Scientist: The target is bacterial translation elongation factor P, from Actinomycetota: MRTEARKMQFLYADGTDAHFMDSQTYDQLAVPETALAEALKYIRPNEDVDMLYIDDQPSDVQLPASVELEVTQTEPGVRGDTASGGGNKPATVETGATVNVPLFVNIGDRIKVDTRSGSYMSRA

The starting design is an 83-residue minibinder: SEEETIEELLELVDELMKQIGEDLLEEYPGQISPELLKKMEKVLEYHRRALRRMVRRGGSTRASVEAPAQSVRNKLEMMIKKQ

Structure prediction before any mutation:
Amino acid sequence: MRTEARKMQFLYADGTDAHFMDSQTYDQLAVPETALAEALKYIRPNEDVDMLYIDDQPSDVQLPASVELEVTQTEPGVRGDTASGGGNKPATVETGATVNVPLFVNIGDRIKVDTRSGSYMSRA
Amino acid sequence: SEEETIEELLELVDELMKQIGEDLLEEYPGQISPELLKKMEKVLEYHRRALRRMVRRGGSTRASVEAPAQSVRNKLEMMIKKQ
Repeated sequence: MRTEARKMQFLYADGTDAHFMDSQTYDQLAVPETALAEALKYIRPNEDVDMLYIDDQPSDVQLPASVELEVTQTEPGVRGDTASGGGNKPATVETGATVNVPLFVNIGDRIKVDTRSGSYMSRA
Repeated sequence: SEEETIEELLELVDELMKQIGEDLLEEYPGQISPELLKKMEKVLEYHRRALRRMVRRGGSTRASVEAPAQSVRNKLEMMIKKQ
């Protein structure tokens, strides 16, 4: 069994496949979205990822422990609340994923998200 | 609901791929070797075909074509800048 990581650039998902380009050869790769559904929550367009190959077959995407994502939709932040507030609210990020965030987070904020748990870590 | 027809979206795909190639040649004069141009043309043709297949499956909108096209443009631009 031979394993290898290749640097790939994510281009887009088309509803069936996620499309990548090899950073060195410019070869195009299509991977079923169902195989990468969780990982796609944490990959911005044009981002480099490491694609794990096992016996020359793409197997998985390796993600960094955290990723910075922009909030595209959420309830307005509450003026006067601090980071010590006790509540959370859902936010949609630029990948389309939903992340629970503190009430002080606003549309346009960049946040750091744990790629393994999907949890809010901090503002970026 | 309001949607472009499949034929209109297929035409959009073709036009976007053509426009990307033309725009990059204008933006980077003298920076694209014949060898790089061939690679860029292959990338554009690959994604033209992929996006046309997506459109033919149905359910596409103008945005669902334009966003991928922008990603392709960005990657081609990176290819030029790496040379």

How does it sit?

Colleague: Its second and third helices lie across the target's strands and loops. On helix 2, V43, Y46 and H47 meet target Q28, H47 and L51 meet Y12, and M54 and R57 reach D14. Helix 3 runs past target Y12, L11, M21 and Y26. All structures and binding effects here are computed, and none of these binders has been made or tested.

Scientist: The first mutant has S to L at position 71 and M to S at position 79. Binder S71 hydrogen-bonds to target L11's backbone, and M79 rests against M21 and Y26.

Colleague: It ranks lower than the start. L71 only grazes the target, while S79 hydrogen-bonds to Y26 but loses M21. Either the lost backbone bond or the reduced nonpolar cover could be responsible.

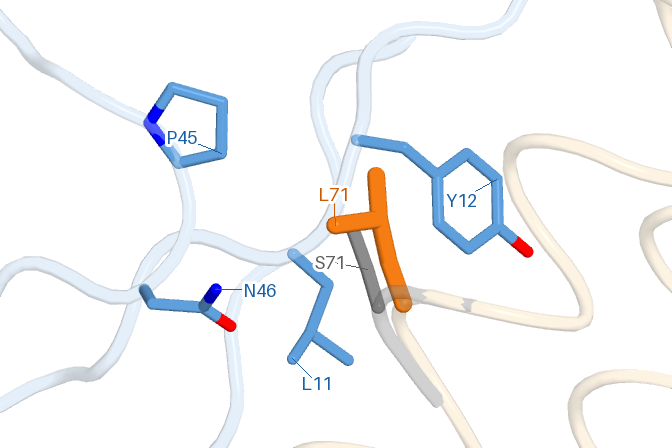
S to L at position 71 near target L11, Y12, P45 and N46, with the old side chain gray, the new one orange and target residues blue. Throughout, dashed lines are the polar contacts of just the one model drawn; the text counts only contacts that most of the models share.

Scientist: What about Y to T at position 46 with R to H at position 57? Y46 lies against target Q28, while R57 forms a salt bridge with D14 and hydrogen-bonds to its backbone and to T16.

Colleague: The calculation strongly disfavors it. No reliable binding arrangement emerges, so I can't describe new contacts or divide the blame.

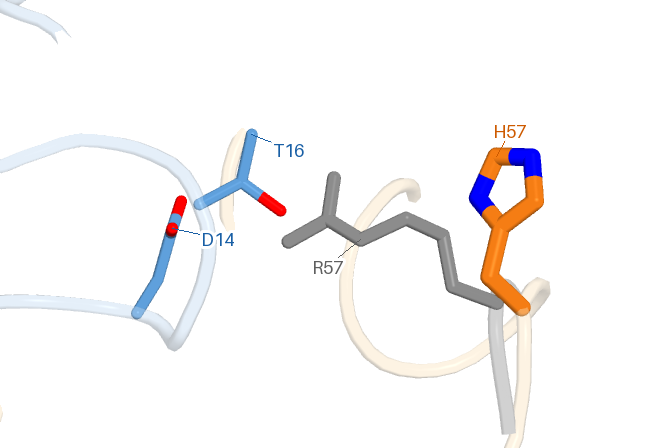
R to H at position 57, laid onto the earlier pose beside target D14 and T16.

Scientist: Take H to W at position 47 and K to Y at position 82. H47 hydrogen-bonds to target Y12 and Q28 and touches H19; K82 bonds to the S23 backbone.

Colleague: That is a much poorer predicted binder, with no dependable placement. Tryptophan may be too bulky for histidine's polar niche, though position 82 changes too.

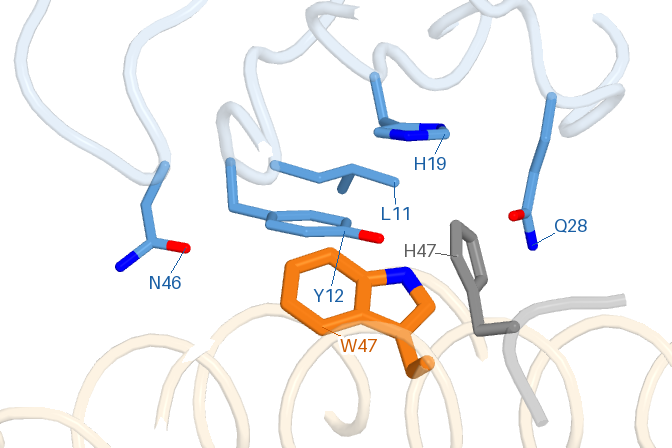
H to W at position 47, with target L11, Y12, H19, Q28 and N46.

Scientist: And P to E at position 29 with S to I at position 71? P29 is in a loop with no lasting target contact, and S71 has its bond to target L11.

Colleague: The pair is predicted to stabilize the complex and becomes the incumbent. I71 nestles against L11, and binder K75 gains a hydrogen bond to target N46. E29 stays off the interface, so I suspect the nonpolar contact helps, although neither substitution is isolated.

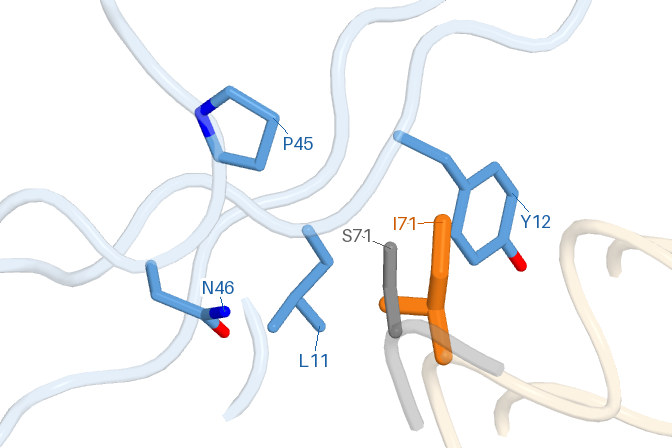
S to I at position 71 among target L11, Y12, P45 and N46.

Scientist: On that incumbent, consider K to H at position 75 and K to F at position 82. K75 lies along target L11, M21 and N46, bonding to N46, while K82 now just brushes Y26.

Colleague: This mutant ranks lower. H75 hydrogen-bonds to Q9 and N46 and still touches L11 and M21, while F82 finds no regular partner. Those contacts don't readily explain the decline.

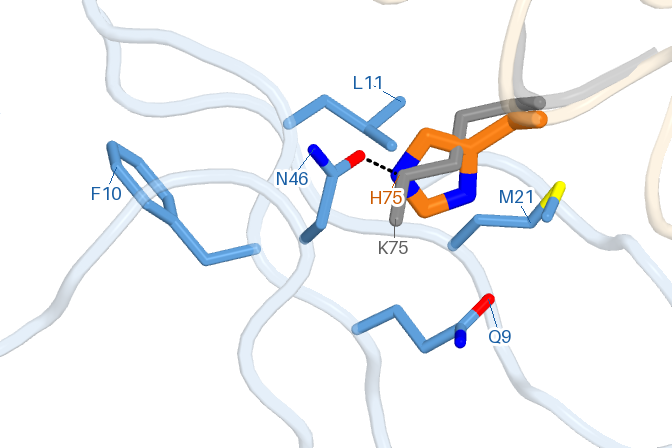
K to H at position 75, with target Q9, F10, L11, M21 and N46.

Scientist: How about K to S at position 39 and I to K at position 71? K39 leans on target Y26, and I71 on L11.

Colleague: The ranking is essentially unchanged, so the incumbent stays. Both new residues make only glancing contacts, and binder K75 no longer rests against target N46. Apparently this design can spare some packing here.

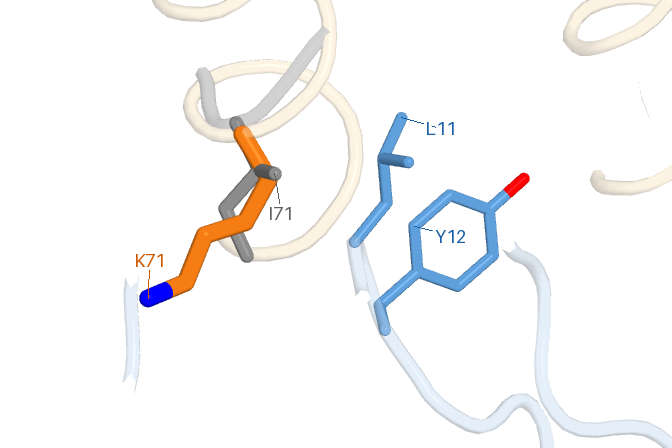
I to K at position 71 beside target L11 and Y12.

Scientist: Next is H to E at position 47 with L to E at position 51. Both old residues touch target Y12, and H47 hydrogen-bonds to it and to Q28.

Colleague: They are predicted to destabilize the complex severely, leaving its geometry uncertain. Two carboxylates would be costly to bury against an aromatic ring, and nearby target D14 may repel them.

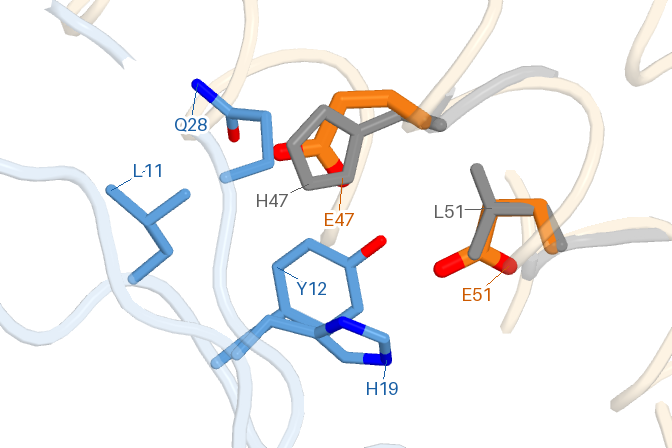
H to E at position 47 and L to E at position 51, laid onto the earlier pose with target L11, Y12, H19 and Q28.

Scientist: Suppose we have L to K at position 51, against target Y12, and R to D at position 57, where arginine holds D14 and T16.

Colleague: The mutant ranks far lower and has no trustworthy docking arrangement. Aspartate near D14 could be unfavorable. But both charged replacements of L51 accompany large drops, so losing the nonpolar cover on Y12 is also a suspect.

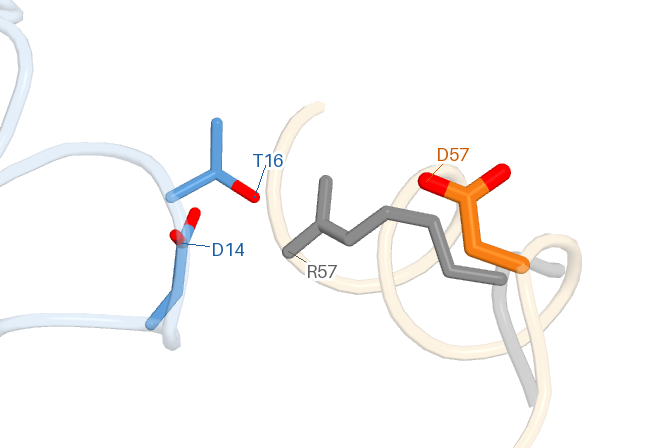
R to D at position 57, laid onto the earlier pose near target D14 and T16.

Scientist: What of R to P at position 57 and I to R at position 71? Those residues engage target D14 and T16, and L11, respectively.

Colleague: That combination is heavily disfavored by the calculation. The binder shifts, P57 has no consistent contact, and R71 lies against target N46. Proline lacks a backbone amide hydrogen and may distort helix 2, though R71 could contribute.

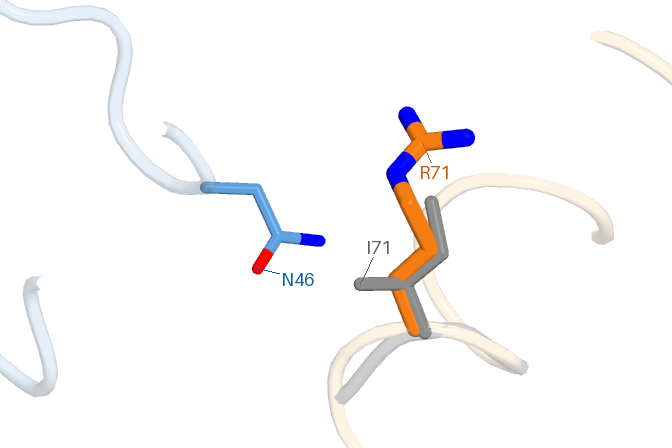
I to R at position 71 near target N46, with the old binder laid onto the new pose.

Scientist: Then L to I at position 36 and M to A at position 54? L36 skims target Y26, and M54 sits against D14.

Colleague: Predicted binding is about the same. I36 falls out of contact, but A54 still reaches D14, suggesting methionine's length is unnecessary.

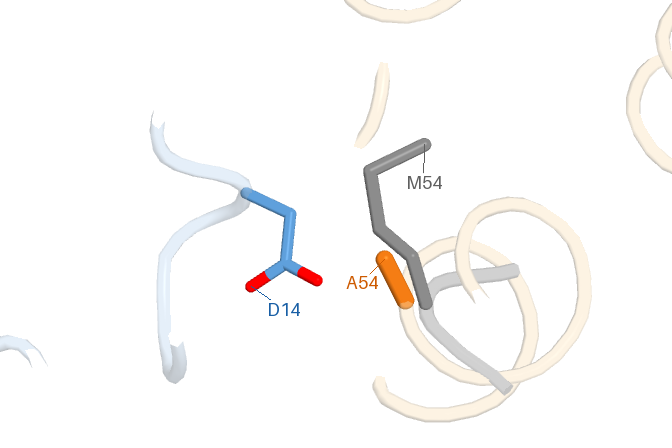
M to A at position 54 beside target D14.

Scientist: Another mutant has L to K at position 36, at the edge of target Y26, and P to H at position 68, which rests on Y12.

Colleague: It ranks much lower. K36 makes no sustained contact, H68 still meets Y12, and binder K39 gains a bond to target T25's backbone. The contacts leave so large a drop unexplained, though compact proline may fit Y12 better.

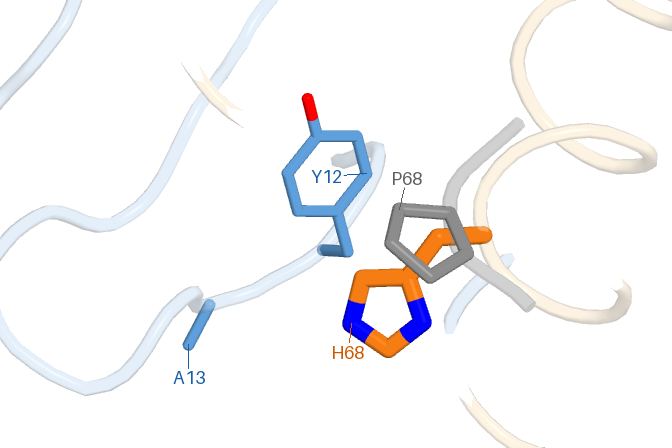
P to H at position 68 beside target Y12 and A13.

Scientist: Consider K to R at position 39 with A to S at position 50. K39 lies on target Y26, and A50 is just within reach of Y12, D14 and H19.

Colleague: The result is a poorer predicted binder. R39 trades Y26 for a bond to the T25 backbone, and S50 hydrogen-bonds to all three neighbors. Such bonds may not repay the cost of stripping water from polar groups.

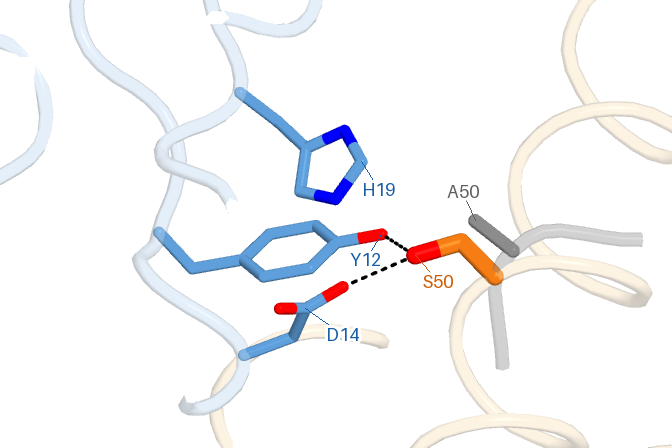
A to S at position 50 among target Y12, D14 and H19.

Scientist: What happens with K to A at position 75 and M to W at position 78? K75 contacts target L11, M21 and N46, while M78 only grazes Q9.

Colleague: The calculation favors this mutant, making it the new incumbent. A75 touches the target lightly, and W78 spreads over M21, S23 and Y26. Binder I71 adds contacts with Y12 and P45, plus a backbone hydrogen bond to N46. Removing the long lysine may let helix 3 settle closer, though the substitutions arrive together.

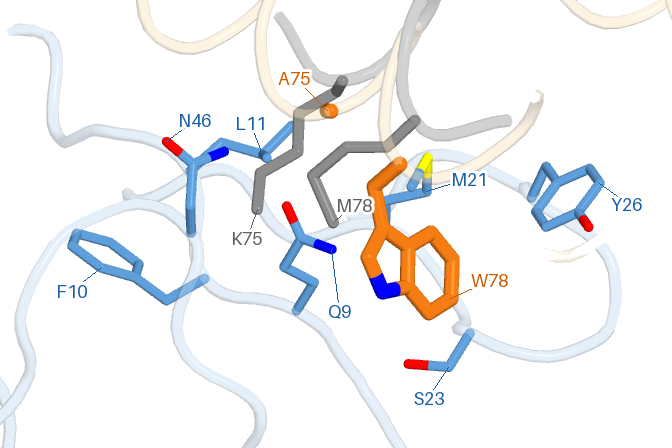
K to A at position 75 and M to W at position 78, with target Q9, F10, L11, M21, S23, Y26 and N46.

Scientist: From there, take R to K at position 57 and W to M at position 78. R57 bonds to target D14, and W78 covers M21, S23 and Y26.

Colleague: The two designs rank about level. K57 hydrogen-bonds to T16 instead, and M78 lies against Q9. Tryptophan therefore looks dispensable, which points toward A75 as the source of the earlier gain, unless K57 compensates.

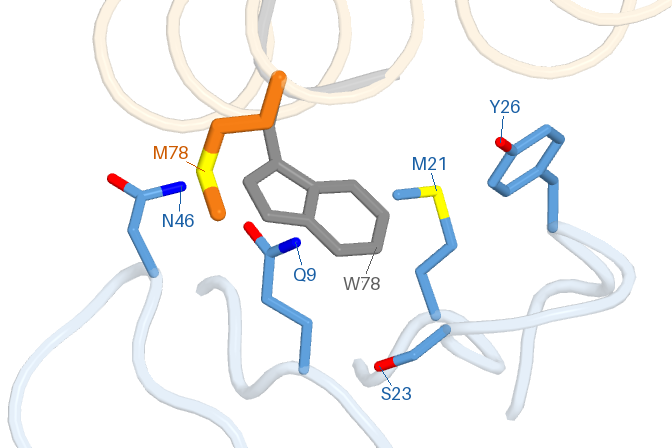
W to M at position 78, with target Q9, M21, S23, Y26 and N46.

Scientist: And Y to L at position 46 with I to F at position 71? Y46 bonds to target H19 and touches Q28; I71 contacts L11, Y12, P45 and N46.

Colleague: The calculation shows no clear preference. L46 keeps only Q28, and F71 keeps all but Y12. Binder V72 picks up Y12 and A75 meets M21, while K39 leaves Y26. These gains and losses may cancel.

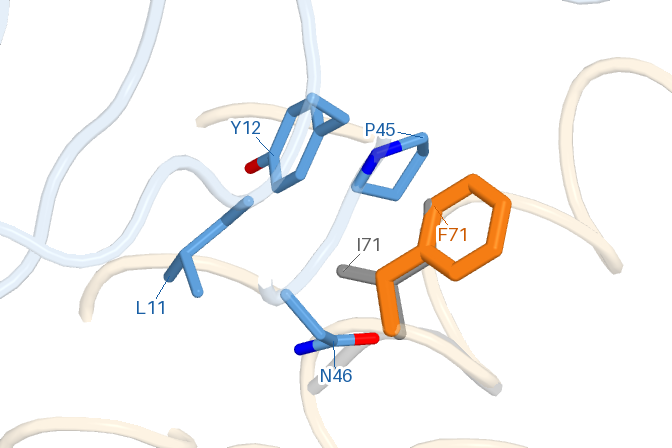
I to F at position 71 among target L11, Y12, P45 and N46.

Scientist: What about Y to D at position 46 and R to E at position 57? Y46 engages target H19 and Q28, and R57 pairs with D14.

Colleague: Predicted binding hardly moves. D46 still touches Q28, and E57 hydrogen-bonds to T16. So this incumbent doesn't seem to need the salt bridge. The earlier drops involving position 57 may reflect the particular replacements, their partner substitutions or the older helix 3 contacts.

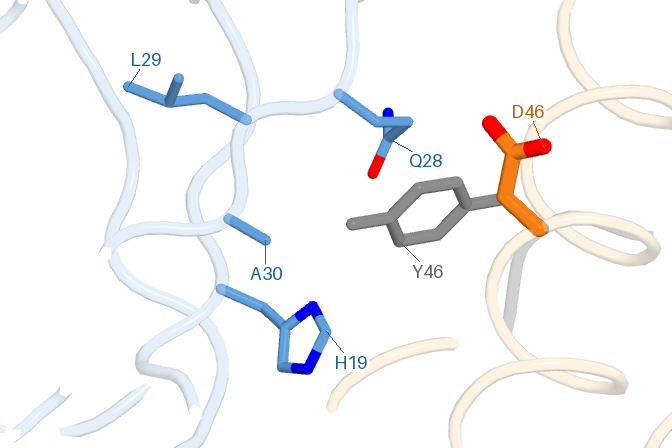
Y to D at position 46, with target H19, Q28, L29 and A30.

Scientist: Take M to Y at position 54, against target D14, and K to N at position 82, which again bonds to the S23 backbone.

Colleague: It ranks alongside the incumbent without replacing it. Y54 keeps the D14 contact, and N82 merely brushes Y26. Position 54 seems indifferent to size, and the S23 bond looks optional.

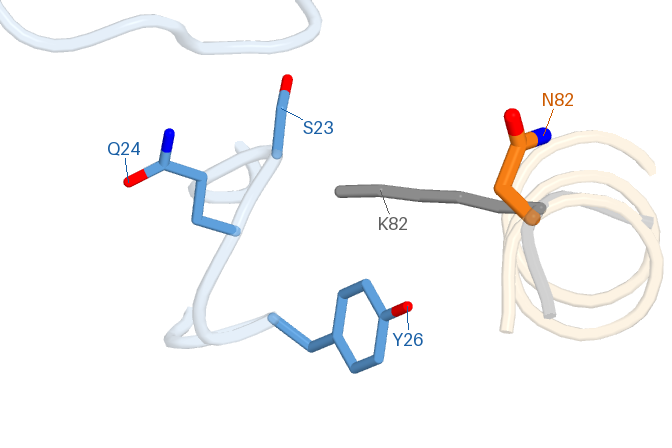
K to N at position 82 near target S23, Q24 and Y26.

Scientist: Which design comes out best overall?

Colleague: The one carrying P to E at position 29, S to I at position 71, K to A at position 75 and M to W at position 78. It ranks far higher than the start, with a confidently predicted interface: SEEETIEELLELVDELMKQIGEDLLEEYEGQISPELLKKMEKVLEYHRRALRRMVRRGGSTRASVEAPAQIVRNALEWMIKKQ

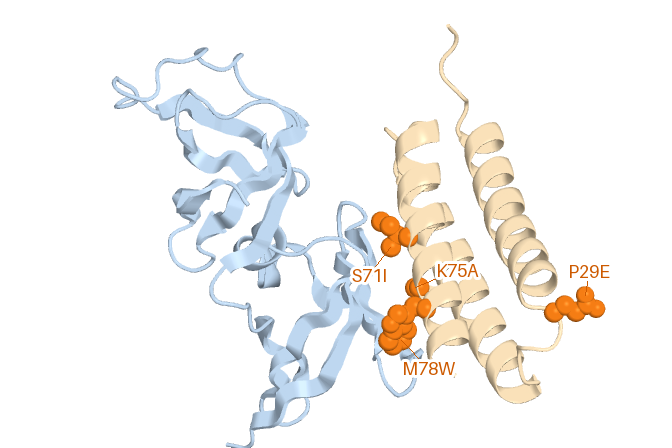
The final complex, with the target pale blue, the binder pale orange and side chains that differ from the start as orange spheres.

Scientist: So what does this target want from a binder?

Colleague: The predictions favor close cover of target L11 and Y12, although paired substitutions make individual assignments tentative. Around Y12, keep binder H47 for its hydrogen bonds, nonpolar L51, and compact A50 and P68. On helix 3, they favor isoleucine or phenylalanine at 71 against L11 and P45, a small residue at 75, and methionine at 79 over M21 and Y26. Position 78 takes tryptophan or methionine, and 46, 54 and 82 allow some variety. Position 57 accepts arginine, lysine or glutamate, all long enough to reach the loop bearing D14 and T16.

The calculations argue against charges at 47 and 51, added bulk at 47 and 68, and proline, histidine or aspartate at 57. Extra hydrogen bonds alone are no reason to expect tighter binding.